Client: The target is a Type I restriction enzyme R protein N-terminal domain-containing protein from Cyanophyceae: MSRPRIIQPGQSYTFSKYFDLPFSPEDILAELGCGYERERLQLPRTESLDKQTQQLQQLIERNLRRVKLLSEDARKQAIIAPILLEVCEIAQTQLNIEYAINVSDQLKGNLDYYIDKGKGLLVIEAKQADLSRGFTQLAVELIALSEWINLDKSVLYGAVTTGEDWRFARYNRQEKQITEDLKLYRVPEELPELIEILVGILSN

The starting nanobody, numbered sequentially like the target: EVQLVESGGGLVQPGRSLTLSCAASGFIYRIKPQGWYRQAPGKQRELVAAIRKKRIIYADSVKGRFTISRDNAKNSIYLQMNSLRPEDTALYYCAARLSSEEDNYWGQGTQVTVSS

Consultant: However plausible, these structures and binding outcomes are computed, not measured.

Client: Does serine in place of the binder's Pro33 bring about stronger binding?

Consultant: Yes, stronger binding is predicted, making this the current lead. Proline in this CDR1 position has no steady target contact, whereas serine hydrogen-bonds to target Glu175, which probably explains the gain.

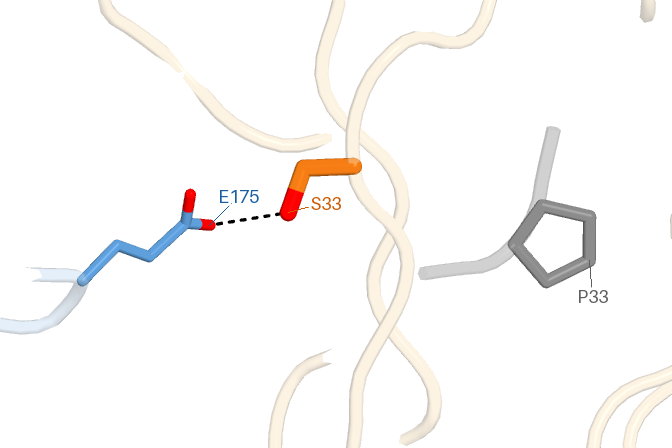
Serine (orange) in place of Pro33 (gray) near target Glu175 (blue), with the old binder laid onto the new pose. Dashes in these pictures mark polar contacts in a single prediction; only those that persist from model to model count as bonds in the text.

Client: Suppose aspartate, glycine and tyrosine stand in place of Ile57, Glu101 and Glu102, respectively. Is the binder poorer?

Consultant: Yes, far poorer in prediction, with no reliable bound structure. The original residues contact the target's Glu175, Lys176, Arg170, Val155 and Tyr157, but no single mutation can be blamed.

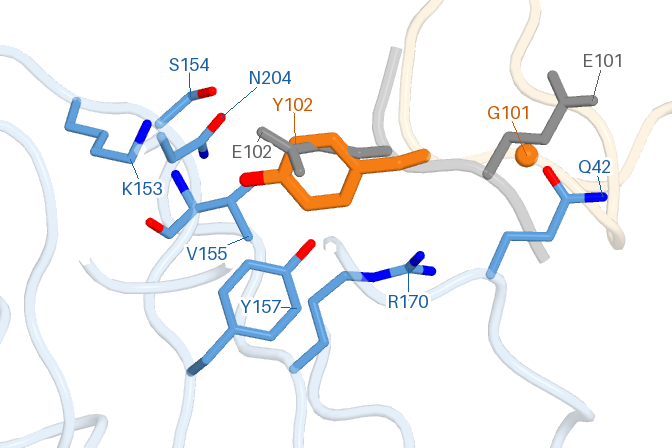
Glycine and tyrosine in place of Glu101 and Glu102, laid onto the earlier pose near target Val155, Tyr157 and Arg170.

Client: Does isoleucine in place of Arg52 improve binding?

Consultant: Yes, as modelled, and it is kept. This CDR2 position gives up salt bridges to target Glu37 and Glu175, and rests against Glu175 and Gln177. Nonpolar packing apparently suits it better, despite the acidic neighbours.

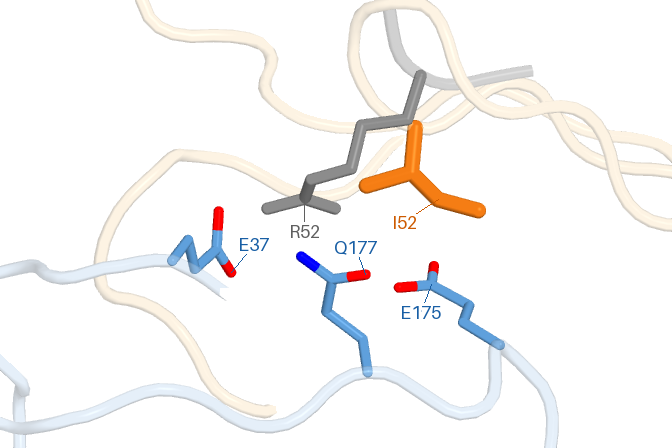
Isoleucine in place of Arg52, with target Glu37, Glu175 and Gln177.

Client: Does asparagine in place of Ser99 strengthen binding?

Consultant: No, predicted binding matches the current lead, so serine stays. This CDR3 position loses its hydrogen bond to target Glu39 but still lies against it, suggesting that the bond is dispensable.

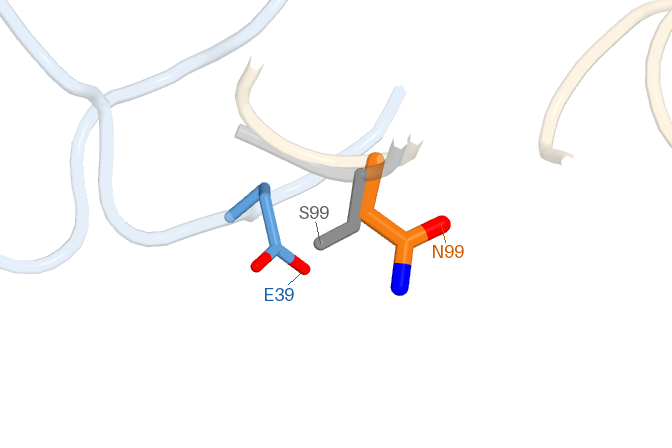
Asparagine in place of Ser99, beside target Glu39.

Client: Suppose glutamine stands in place of Arg97. Does binding suffer?

Consultant: Yes, the predicted loss is large, and no dependable complex emerges. Arg97 in CDR3 forms salt bridges with target Glu37 and Glu175, which neutral glutamine cannot, so the charge seems important.

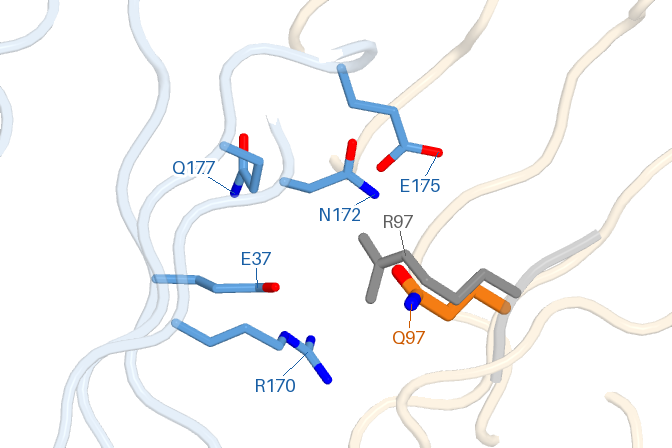
Glutamine in place of Arg97, with target Glu37, Arg170 and Glu175.

Client: Does tyrosine in place of Ser99 help?

Consultant: No, computed binding worsens. Serine hydrogen-bonds to target Glu39, which the ring only grazes. The binder's Glu101 also loses its backbone bond to target Arg170, which may contribute.

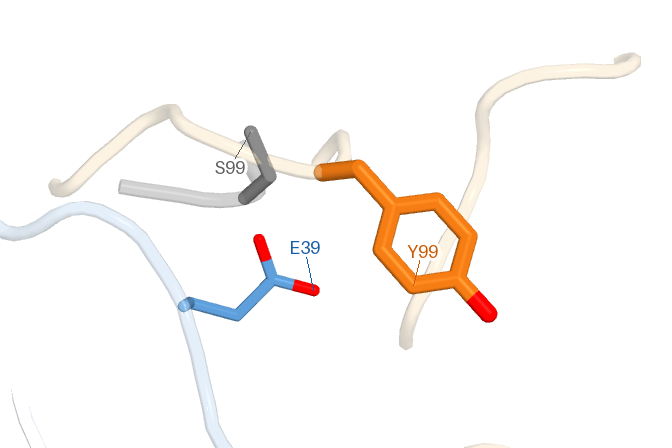
Tyrosine in place of Ser99, beside target Glu39.

Client: Does tyrosine in place of Arg55 give stronger binding than the current lead's?

Consultant: No, binding is expected to weaken. Arg55 in CDR2 hydrogen-bonds to target Gln177 and the backbone of Glu175 and Lys176. Tyrosine bonds to target Glu26 instead, apparently a poor trade for that network.

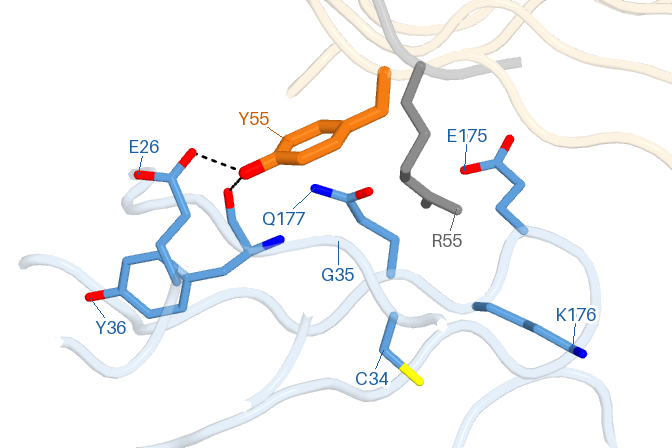
Tyrosine in place of Arg55, with target Glu26, Glu175, Lys176 and Gln177.

Client: With aspartate in place of Ser100, is the binder poorer?

Consultant: No, it is predicted to be about as good, and serine stays. This CDR3 residue loses its backbone bond to target Arg170 and adds a bond to Gln42. Its backbone-to-backbone bond with Gln42 survives, so the changes may balance.

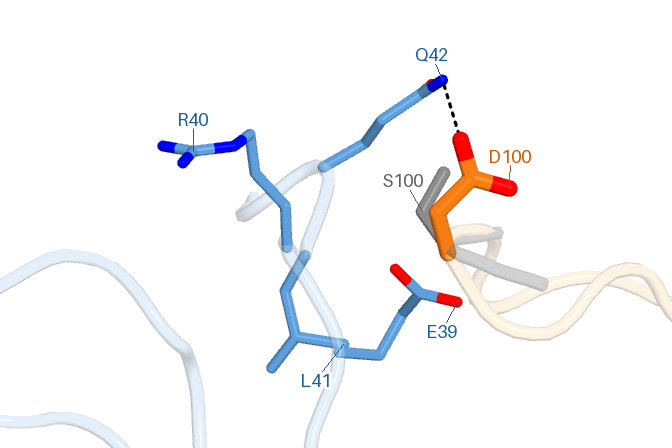
Aspartate in place of Ser100, with target Glu39, Leu41 and Gln42.

Client: Does asparagine in place of Lys32 improve binding?

Consultant: Yes, by prediction, and it joins the current lead. Lysine's salt bridge from CDR1 to target Glu37 disappears, and asparagine makes no lasting contact. The binder's Lys53 and Ser99 engage Glu37 instead, so the benefit may be indirect.

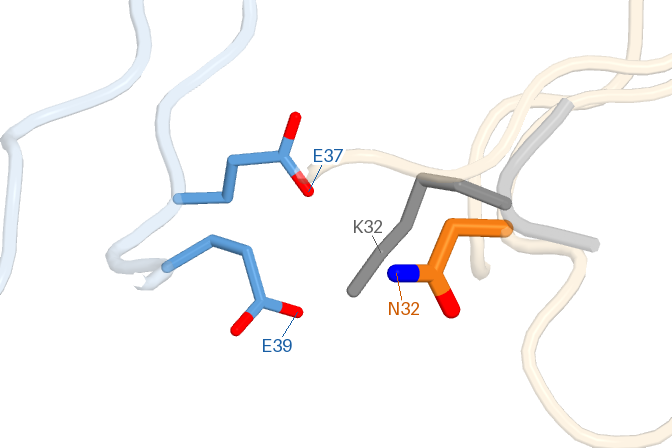
Asparagine in place of Lys32, with target Glu37 and Glu39.

Client: On this new background, does tyrosine in place of Arg55 strengthen binding?

Consultant: No, modelled binding weakens sharply. Tyrosine again bonds to target Glu26 and forfeits the bonds to Glu175, Lys176 and Gln177. One hydroxyl presumably cannot replace arginine's several hydrogen-bond donors.

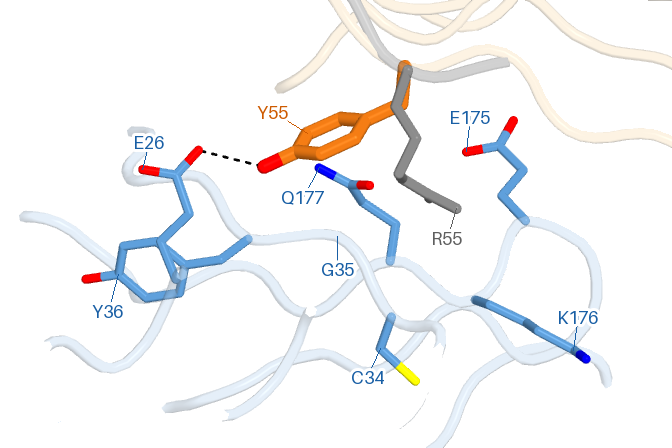
Tyrosine in place of Arg55, near target Glu26, Gly35 and Glu175 through Gln177.

Client: Suppose aspartate stands in place of Ser99. Is that a poorer binder?

Consultant: Yes, a poorer one is predicted. Serine's hydrogen bond to target Glu37 goes, and a negative charge arrives beside target Glu39, where repulsion is likely.

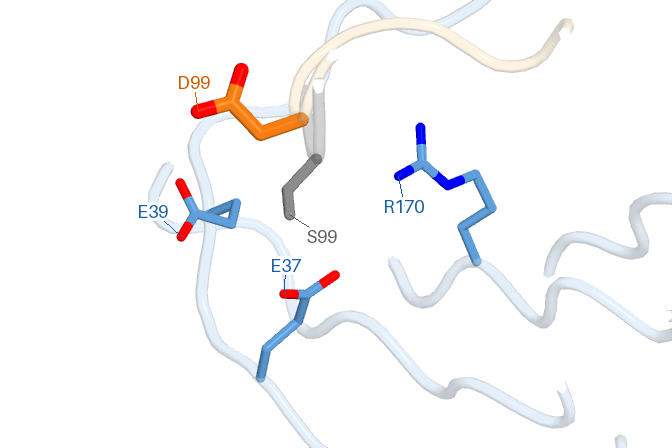
Aspartate in place of Ser99, with target Glu37, Glu39 and Arg170.

Client: Does aspartate in place of Glu102 improve binding?

Consultant: No, it makes computed binding worse. The shorter CDR3 side chain keeps its bond to target Tyr157 and gains a salt bridge with Arg170, but loses contact with Val155 and Asn204. Reach seems to matter here.

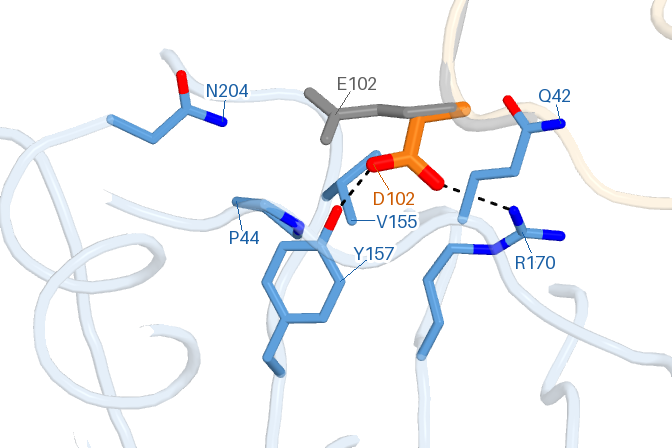
Aspartate in place of Glu102, with target Val155, Tyr157, Arg170 and Asn204.

Client: Do arginines in place of Ile57 and Ser99, plus glycine in place of Ser100, bring stronger binding?

Consultant: Yes, stronger binding is predicted, and all three are carried forward. Where isoleucine touches only target Lys176, Arg57 in CDR2 also meets Glu175 and bonds to Gln174's backbone. Arg99 stays against target Glu39 but loses serine's bonds to Glu37 and Arg170, while Gly100 picks up a backbone bond to Arg170. This step cannot apportion the credit.

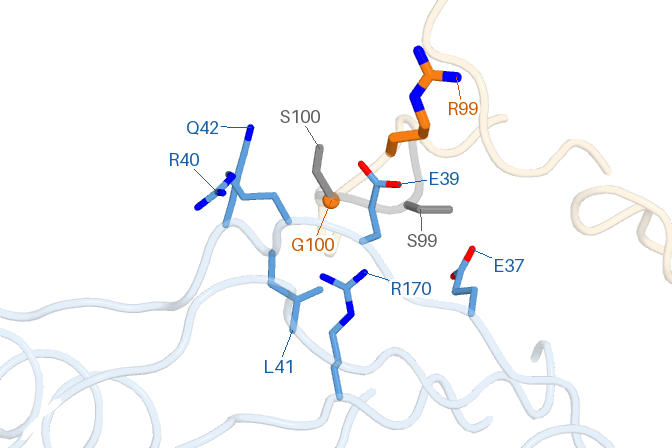
Arginine and glycine in place of Ser99 and Ser100, with target Glu39, Gln42 and Arg170.

Client: Suppose lysine stands in place of Arg57. Does binding suffer?

Consultant: Yes, in the prediction. Lysine still touches target Lys176 but loses the Gln174 backbone bond and the Glu175 contact, suggesting that positive charge alone is insufficient.

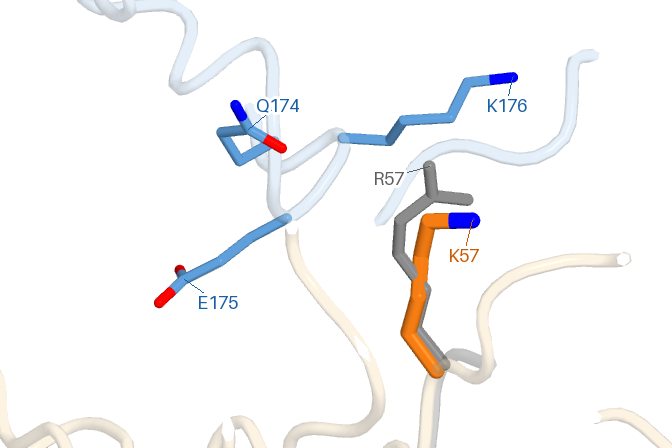
Lysine in place of Arg57, with target Gln174, Glu175 and Lys176.

Client: Do tyrosine, asparagine and aspartate in place of Asn32, Arg57 and Arg97, respectively, improve binding?

Consultant: No, predicted binding is far worse, without a trustworthy arrangement on the target. The replaced residues bond to target Glu37, Gln174 and Glu175. Charge reversal beside Glu175 is a plausible culprit, though this step does not isolate it.

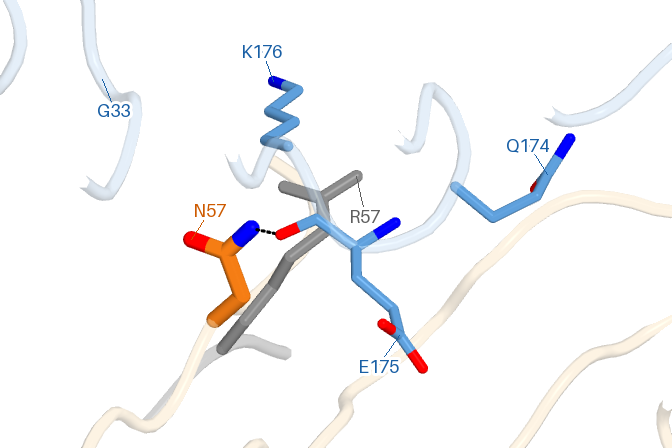
Asparagine in place of Arg57, with target Gln174, Glu175 and Lys176.

Client: Does histidine in place of Ser33 strengthen binding?

Consultant: No, modelled binding weakens greatly, although histidine keeps the bond to target Glu175 and adds one to Glu37. Those contacts do not explain it. Packing against target Gln174 and Val155 is lost elsewhere, so the larger ring may shift the binder.

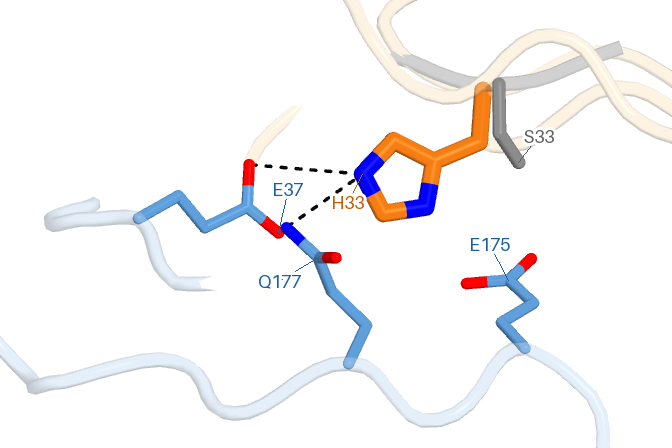
Histidine in place of Ser33, with target Glu37, Glu175 and Gln177.

Client: With lysine in place of Arg99, is the binder poorer?

Consultant: No, it is expected to be about as good, and arginine stays. Both long, positive side chains lie against target Glu39.

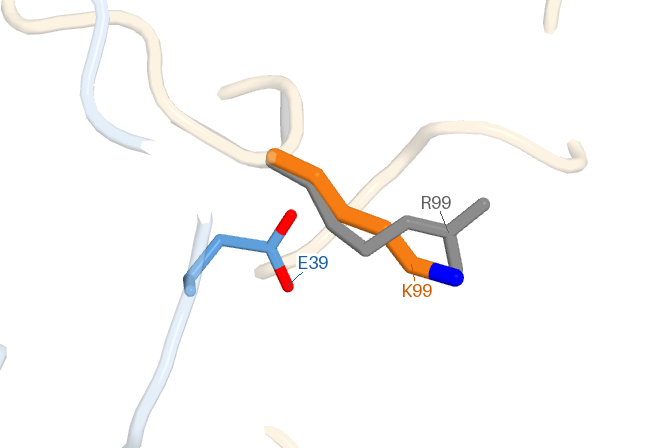
Lysine in place of Arg99, beside target Glu39.

Client: Does alanine in place of Ile52 improve binding?

Consultant: No, computed binding is much worse, and the binder's placement becomes uncertain. A methyl group is probably too small to reproduce isoleucine's packing against target Glu175 and Gln177.

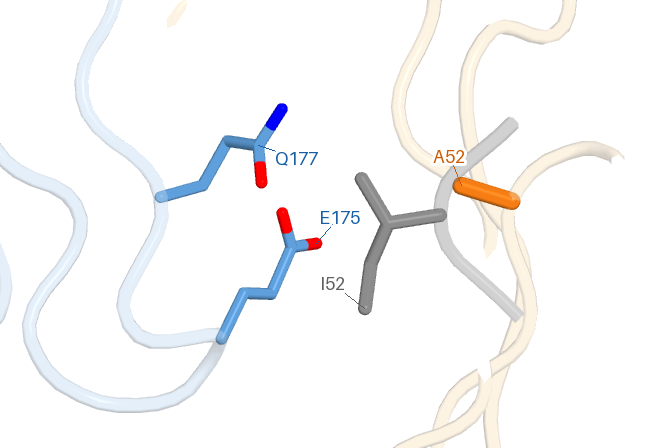
Alanine in place of Ile52, laid onto the earlier pose near target Glu175 and Gln177.

Client: Which design comes out best overall?

Consultant: The one carrying Asn32, Ser33, Ile52, Arg57, Arg99 and Gly100, predicted to bind far better than the start, with a confidently modelled interface: EVQLVESGGGLVQPGRSLTLSCAASGFIYRINSQGWYRQAPGKQRELVAAIIKKRIRYADSVKGRFTISRDNAKNSIYLQMNSLRPEDTALYYCAARLRGEEDNYWGQGTQVTVSS

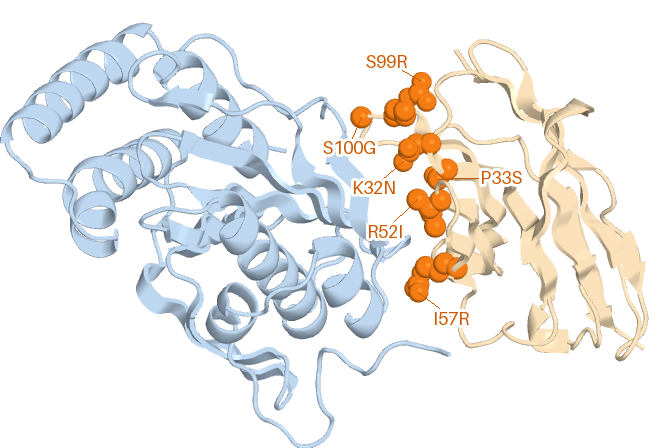
The final complex, target pale blue and binder pale orange, with side chains that differ from the start as orange spheres.

Client: What does this target want from a binder?

Consultant: The predictions favor surrounding the target's Gln174 to Gln177 stretch. On the binder, that means a small hydrogen-bonding residue at 33, a substantial nonpolar one at 52, arginines at 55 and 57 to bond with the target's backbone, and Arg97 to pair with Glu175. They also prefer asparagine to lysine at 32, and glutamate's reach at 102. Position 100 works largely through its backbone, while 99 accepts either arginine or lysine.

They disfavor tyrosine at 55, tyrosine or aspartate at 99, histidine at 33, lysine at 57, alanine at 52 and losing the positive charge at 97.